Interviewer: How does a nanobody grip a site made mostly of loops, where greasy side chains and exposed backbone lie beside charged groups? The target is a DUF559 domain-containing protein from Nocardioides, possibly just one domain of it.

Target sequence: MPPDPFESVLRHLALDVPGLRLVPQRVVIGTRQTVRPDLVDDDLRIVVEADSFEWHGGRADLRRDARRYNLLVVDGWIVLRFSWEDVMFDPDHVREVLTAAAQMRTHVGRCPSCAA

Starting nanobody: QVQLVESGGGLVQAGGSLRLACIASGRTSSIRAMAWFRQAPGKEREFVAAIDLAEGAGYYGESVKGRFTISRDNAKNTVYLQMNRLKPEDTAVYFCAASVAPVVVVDALNDYEFWGQGTQVTVSS

Structure prediction before any mutation:
Amino acid sequence: MPPDPFESVLRHLALDVPGLRLVPQRVVIGTRQTVRPDLVDDDLRIVVEADSFEWHGGRADLRRDARRYNLLVVDGWIVLRFSWEDVMFDPDHVREVLTAAAQMRTHVGRCPSCAA
Amino acid sequence: QVQLVESGGGLVQAGGSLRLACIASGRTSSIRAMAWFRQAPGKEREFVAAIDLAEGAGYYGESVKGRFTISRDNAKNTVYLQMNRLKPEDTAVYFCAASVAPVVVVDALNDYEFWGQGTQVTVSS
Repeated sequence: MPPDPFESVLRHLALDVPGLRLVPQRVVIGTRQTVRPDLVDDDLRIVVEADSFEWHGGRADLRRDARRYNLLVVDGWIVLRFSWEDVMFDPDHVREVLTAAAQMRTHVGRCPSCAA
Repeated sequence: QVQLVESGGGLVQAGGSLRLACIASGRTSSIRAMAWFRQAPGKEREFVAAIDLAEGAGYYGESVKGRFTISRDNAKNTVYLQMNRLKPEDTAVYFCAASVAPVVVVDALNDYEFWGQGTQVTVSS
């Protein structure tokens, strides 16, 4: 599928984040589901979703999305969700959150005293 | 603990078909996914197709969608790649790969722990 403009802007913002390499539309076979998240960093195990606001029935989409996100979290992913409004009109917030997530994964991977 | 052996490569004219097979042996019950990657001379290894061995669902790289089909025979621990409407651009060494990880990003080379030696596919004009 071609990337939409929302995902393209979000990916562009991620270029400012050291160590983060988001790739669109990768397929993830998980322990309880198979998903194709909007953006994936496999090395850091970070998924980023662009929460596009689509009027399709609302509650069914919300329920499905909540289930999908939870299963990603229990499979060990950091799951970040950004609204169209924040991606377009508050990119500093988006960069801040992306940077924090990447640092969480870099810090965890560099813990010299942790039992691996 | 897992060994993979590819077969079915060879020379074929453009527009033709080939079927590759990858036979897994060893601790095959732990395999979550199997995949085909290919590498043309001077190029990076490219994702071709992957299959979830539990569900049987196949996933494809953009350059092969609609022309290639991945399938499995779990009783024989074998995965197949049916390659139709072959083009000279499909010329490459094709490698079978397998993952025992609980979570697999299907097109990520580093998510596959076991690799075959590869089989040459050559598509002539």

Designer: It has to cover the greasy parts while giving partners to the polar groups it buries. The structures and binding effects here all come from evaluating computer-built interfaces, and none is measured. Residues are numbered sequentially along each chain, without an antibody numbering scheme.

Interviewer: Where does the starting design make contact?

Designer: Mostly through CDR3, its third binding loop. Val104 and Val106 form backbone hydrogen bonds with the target's Ile29 and Val27, while Asp107 and Asp111 form salt bridges with the target's Arg26 and Arg45. CDR1 and CDR2 also touch the target's loop around Ile29. The best design so far serves as the parent sequence for each variant.

Interviewer: What happens with tyrosine in place of Val106 and serine in place of Asp107?

Designer: That variant is predicted to bind much more weakly. In the parent sequence, Val106 rests against the target's Val27 and Ile29, and Asp107 pairs with its Arg26. The variant has no reliable modelled placement, so its contacts are unknown. A bulky ring could disturb the backbone pairing, and serine cannot form a salt bridge, but the two effects can't be separated.

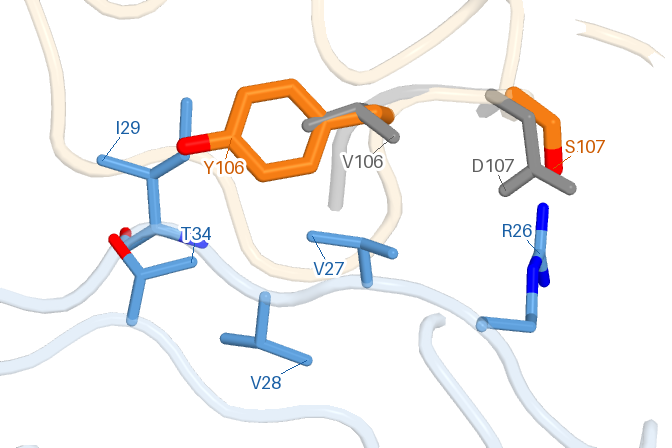
Tyrosine in place of Val106 and serine in place of Asp107, laid onto the parent's pose near target Arg26, Val27 and Ile29, with old side chains gray, new ones orange and target residues blue. In every panel, a dashed line is a polar contact in that particular model; a bond that most other predictions lack is treated as absent in the text.

Interviewer: And methionine in place of Asp52, in CDR2?

Designer: This is expected to hurt badly. Asp52 lies against the target's Ile29, which might seem to invite a greasy replacement, yet no convincing complex emerges. Methionine may simply be too long for the space.

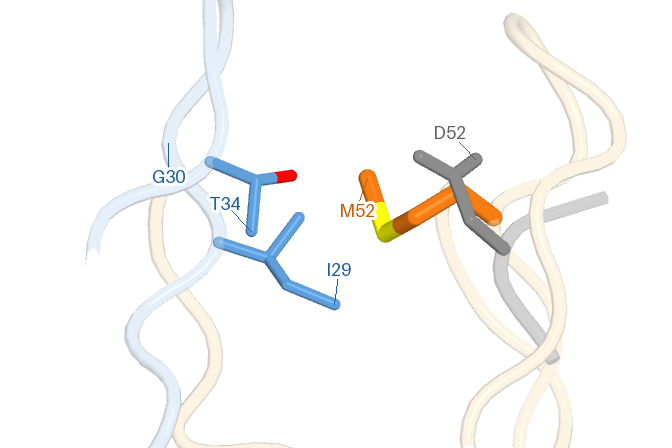
Methionine in place of Asp52, near target Ile29, Gly30 and Thr34.

Interviewer: What about leucine in place of Arg32 with valine in place of Ala33, in CDR1?

Designer: Together they are predicted to diminish binding sharply. Arg32 donates a hydrogen bond to the backbone of the target's Gly30, and Ala33 just grazes its Ile29. The variant's position is uncertain. Leucine's side chain cannot supply that bond, though the extra bulk of valine could matter too.

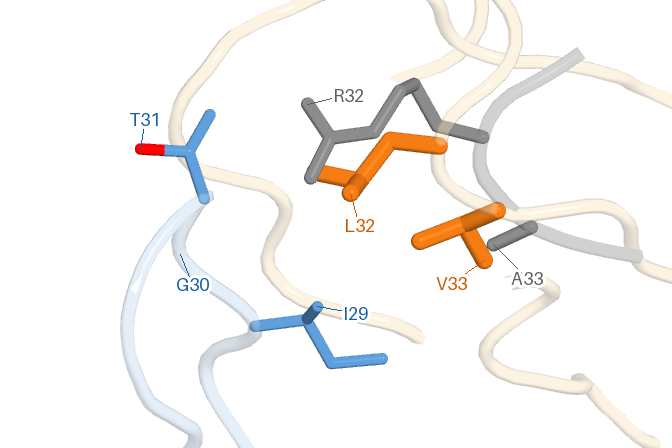
Leucine in place of Arg32 and valine in place of Ala33, near target Ile29, Gly30 and Thr31.

Interviewer: How about proline in place of Arg32 and glutamate in place of Asp52?

Designer: Much weaker binding is predicted, with no dependable arrangement of the two proteins. Proline removes the donor for the target's Gly30 and restricts the binder's backbone, while glutamate puts a longer charged group beside the target's Ile29. Either could be responsible.

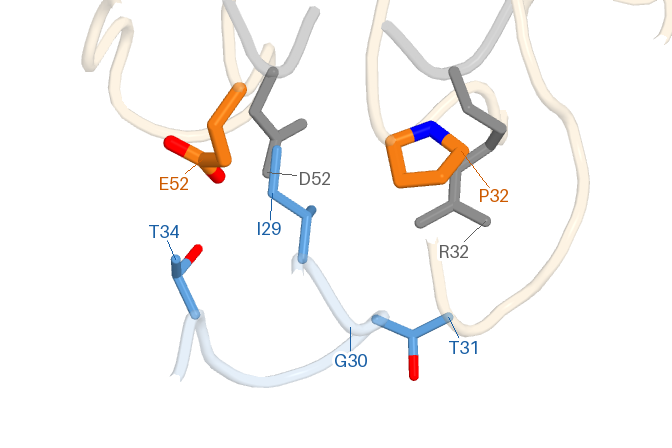
Proline in place of Arg32 and glutamate in place of Asp52, near target Ile29, Gly30, Thr31 and Thr34.

Interviewer: Suppose we take phenylalanine in place of Tyr59 and isoleucine in place of Val105?

Designer: The pair is expected to hurt considerably. Tyr59, in CDR2, covers the target's Val27 and Thr34, and Val105 nestles among its Arg26, Asp42 and Trp77. Only a hydroxyl is lost and one carbon added, yet the variant finds no trustworthy fit. The known contacts don't explain so large an effect.

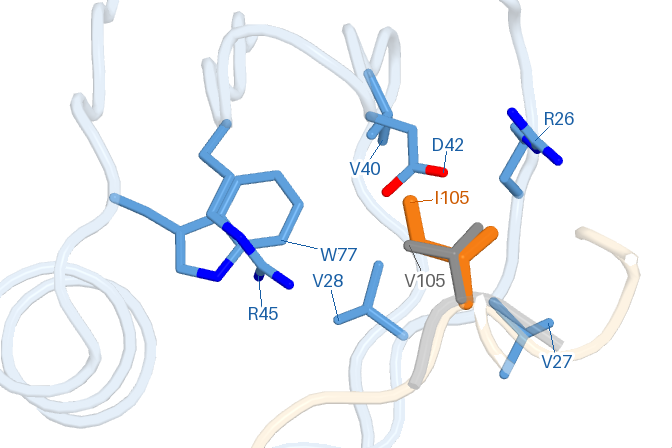
Isoleucine in place of Val105, near target Arg26, Asp42 and Trp77.

Interviewer: And phenylalanine in place of Tyr59 combined with proline in place of Arg32?

Designer: This variant is also predicted to bind far more weakly, and its placement is unresolved. The ring that meets the target's Val27 and Thr34 is still available, but the donor for its Gly30 is gone. Neither change appears alone, so neither can take the blame.

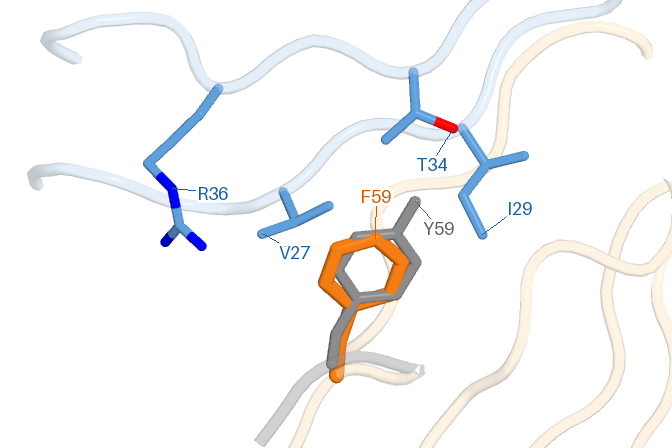
Phenylalanine in place of Tyr59, near target Val27, Ile29, Thr34 and Arg36.

Interviewer: What does threonine in place of Pro102, in CDR3, do?

Designer: It is predicted to boost binding, and it enters the parent sequence. Both residues only brush the target's Ile29, Gly30 and Thr31. Elsewhere, Tyr59 loses contact with the target's Thr34, and Val103 with its Gly30, so contacts don't account for the gain. Perhaps removing proline lets the loop settle more comfortably.

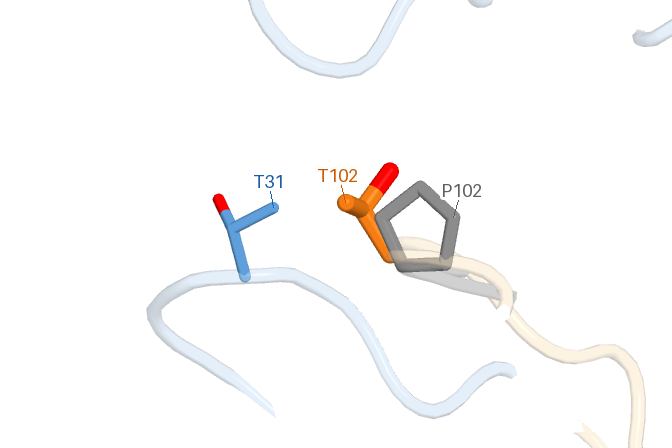
Threonine in place of Pro102, near target Thr31.

Interviewer: What about isoleucine in place of Val106 with threonine in place of Ala108?

Designer: A steep drop in binding is predicted. Val106 sits on the target's Val27 and Ile29, and Ala108 against its Asp42, but the variant cannot be placed with confidence. Both replacements are larger, so crowding at either position is plausible.

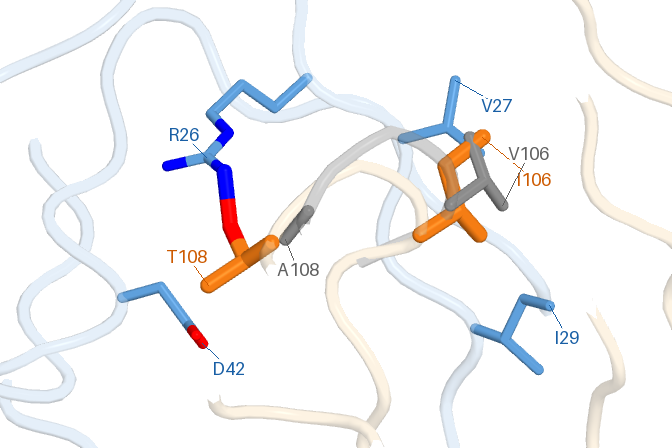
Isoleucine in place of Val106 and threonine in place of Ala108, near target Arg26, Val27, Ile29 and Asp42.

Interviewer: And tyrosine in place of Ala108, alone?

Designer: That is predicted to diminish binding greatly. Tyrosine keeps the contact with the target's Asp42, reaches its Asp43 and hydrogen-bonds to it. An unfavorable approach between the binder's Asp111 and the target's Asp42 also disappears. All of that looks helpful and leaves the outcome unexplained, although fitting a large ring here may carry a cost.

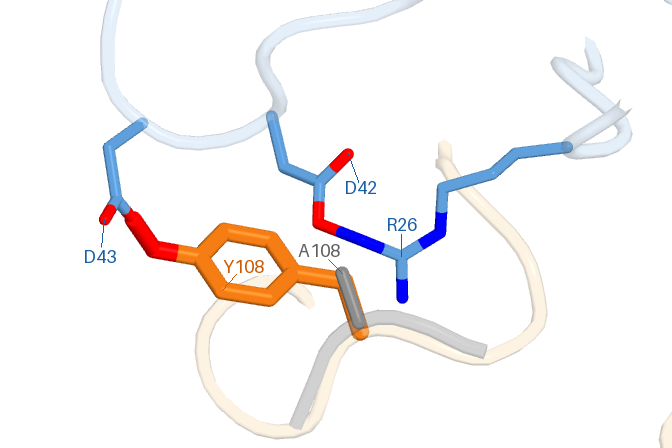
Tyrosine in place of Ala108, near target Arg26, Asp42 and Asp43.

Interviewer: How does threonine in place of Val103 fare with serine in place of Ala108?

Designer: This variant is predicted to bind more tightly, and both changes are carried forward. Thr103 keeps valine's backbone hydrogen bond to the target's Arg45 and its contact with Asp75. It also touches the target's Gly30 and trades packing on Trp77 for a hydrogen bond. Ser108 stays against the target's Asp42 and now hydrogen-bonds to it.

Elsewhere, the binder's Asp111 no longer sits close to that like-charged Asp42, and Asn110 gains a hydrogen bond to the target's Asp43. Small hydroxyl groups seem to satisfy polar neighbors with little added bulk, though the credit belongs to the pair.

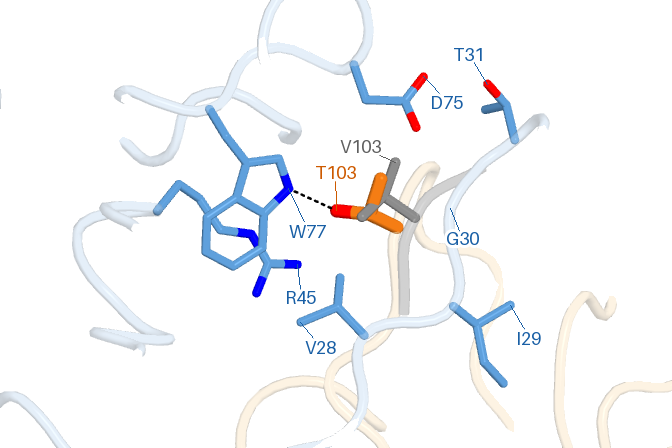
Threonine in place of Val103, near target Gly30, Arg45, Asp75 and Trp77.

Interviewer: What about phenylalanine in place of the new Thr103?

Designer: It is expected to hurt severely, and no credible binding position remains. Threonine fits among the target's Gly30, Asp75 and Trp77, hydrogen-bonding to the tryptophan. Phenylalanine lacks the hydroxyl, but so does the original valine, which makes size the likelier problem.

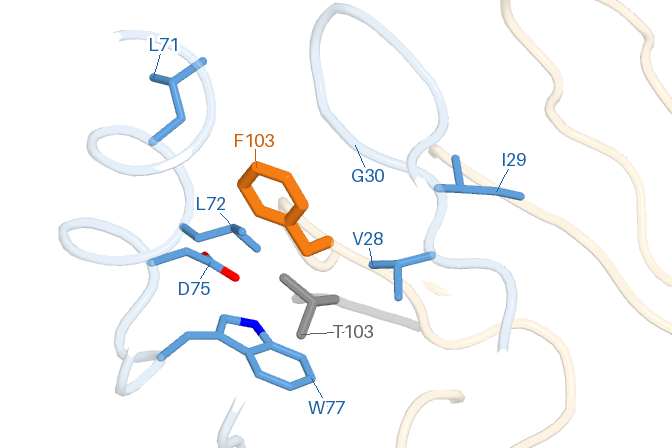
Phenylalanine in place of Thr103, near target Gly30, Asp75 and Trp77.

Interviewer: And leucine in place of Val106 with glutamine in place of Asp111?

Designer: The prediction is for much weaker binding. Leucine preserves the backbone bond to the target's Val27 and the packing on Val27 and Ile29. Glutamine gives up the salt bridge, making only glancing contact with the target's Arg45 and Asp42, while Thr103 gains a hydrogen bond to that arginine. The lost charge pair is the natural suspect, but leucine isn't cleared.

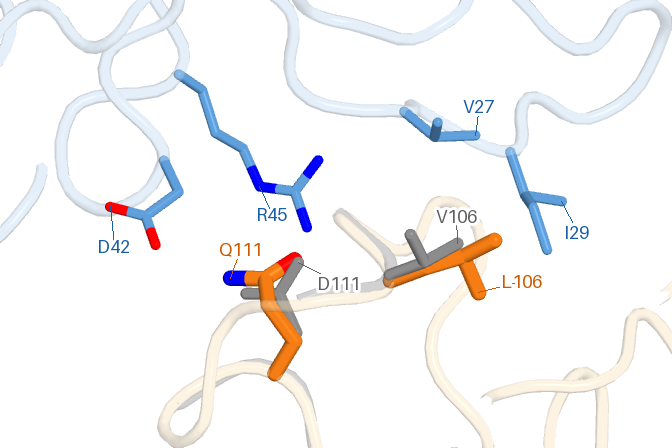
Leucine in place of Val106 and glutamine in place of Asp111, near target Val27, Ile29, Asp42 and Arg45.

Interviewer: What comes of serine in place of Arg32 and methionine in place of Val106?

Designer: They are predicted to diminish binding substantially, leaving the complex poorly defined. Serine is probably too short to reach the target's Gly30 as arginine does. Methionine puts a flexible chain where compact valine meets the target's Val27 and Ile29. Either or both may matter.

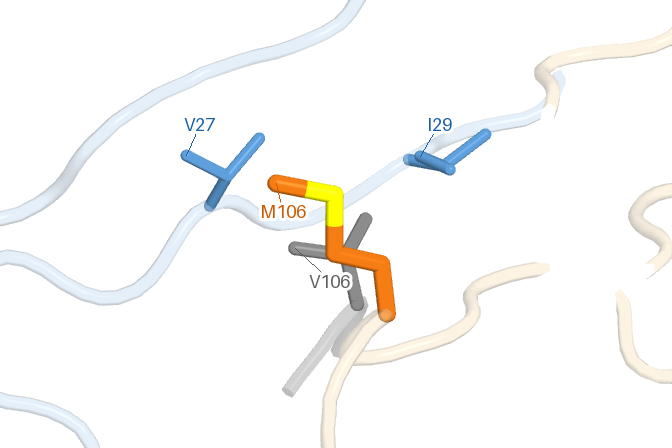
Methionine in place of Val106, near target Val27 and Ile29.

Interviewer: How about serine in place of Asp52 and lysine in place of Thr102?

Designer: These are expected to help, and both join the parent sequence. Where threonine hardly meets the target, Lys102 lies along its Thr31 and Asp75 and hydrogen-bonds to the backbone of Val74. Lysine's reach, and its positive charge near an aspartate, plausibly suit that spot.

Ser52 touches the target's Ile29 more lightly than aspartate does, consistent with limited room there. Meanwhile, the binder's Glu55 gains a hydrogen bond to the target's Thr34, and Thr103 packs against its Trp77. Neither change is isolated, so their shares are unknown.

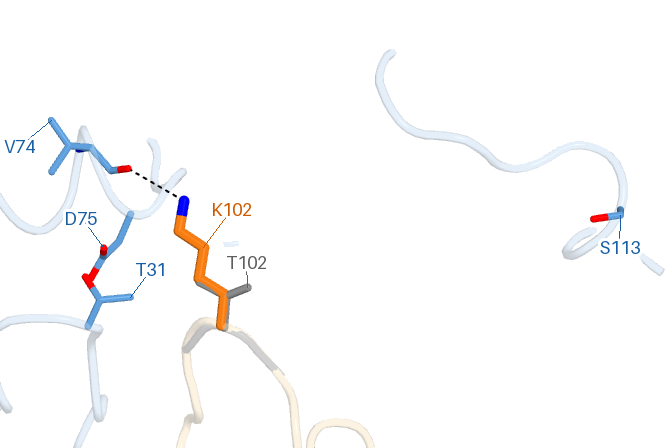
Lysine in place of Thr102, near target Thr31, Val74 and Asp75.

Interviewer: And glutamate in place of Asp107 with glycine in place of Asp111?

Designer: This variant is predicted to bind far more weakly. Glu107 touches the target's Arg26 and hydrogen-bonds to the backbone of its Val27, but the salt bridge is lost despite the conserved charge. Gly111 makes no lasting contact, so the bridge to the target's Arg45 goes too. Losing both is a likely explanation.

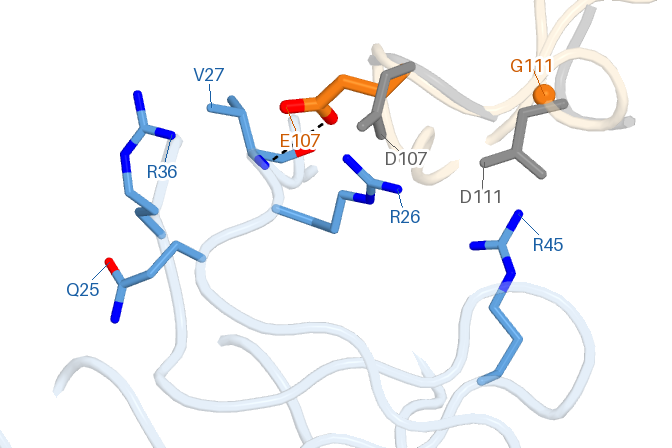
Glutamate in place of Asp107 and glycine in place of Asp111, near target Arg26, Val27 and Arg45.

Interviewer: Which design comes out best overall?

Designer: The one with serine in place of Asp52, lysine in place of Pro102, threonine in place of Val103 and serine in place of Ala108. It is predicted to bind much more tightly than the starting nanobody, with a confidently modelled interface.

Final sequence: QVQLVESGGGLVQAGGSLRLACIASGRTSSIRAMAWFRQAPGKEREFVAAISLAEGAGYYGESVKGRFTISRDNAKNTVYLQMNRLKPEDTAVYFCAASVAKTVVVDSLNDYEFWGQGTQVTVSS

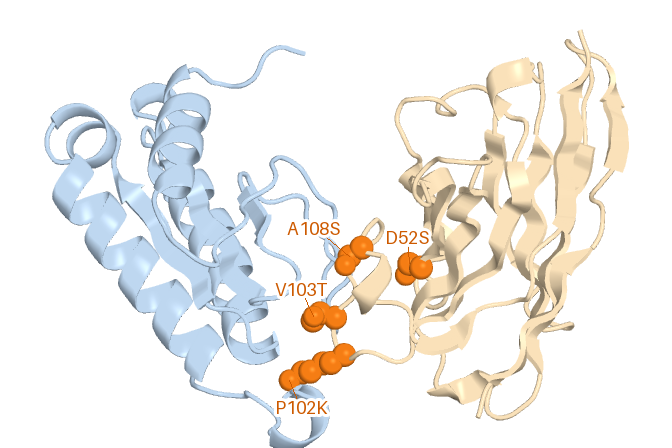
The whole final complex, with the target pale blue, the binder pale orange and side chains that differ from the start as orange spheres.

Interviewer: So what does this target want from a binder?

Designer: The predictions favor a compact CDR3 whose Val104 and Val106 pair with the backbone of the target's Ile29 and Val27, with Val105 against its Trp77. They favor aspartates at binder positions 107 and 111, facing the target's Arg26 and Arg45. Around that core, the best design has small hydroxyl side chains at 103 and 108 for the target's Trp77 and Asp42, a long positive one at 102 near its Asp75, and a small one at 52. Arg32 and Tyr59 are worth keeping against the target's loop, though the evidence for them, as for the valines at 105 and 106 and the two aspartates, comes from paired changes.

The clearest things to avoid are methionine at binder position 52 and aromatic rings at 103 or 108, each predicted to hurt on its own. Every variant that enlarges Val106 or breaks a salt bridge also fares poorly. Here the predictions favor side chains that fit the available space, and extra contacts alone are no guarantee.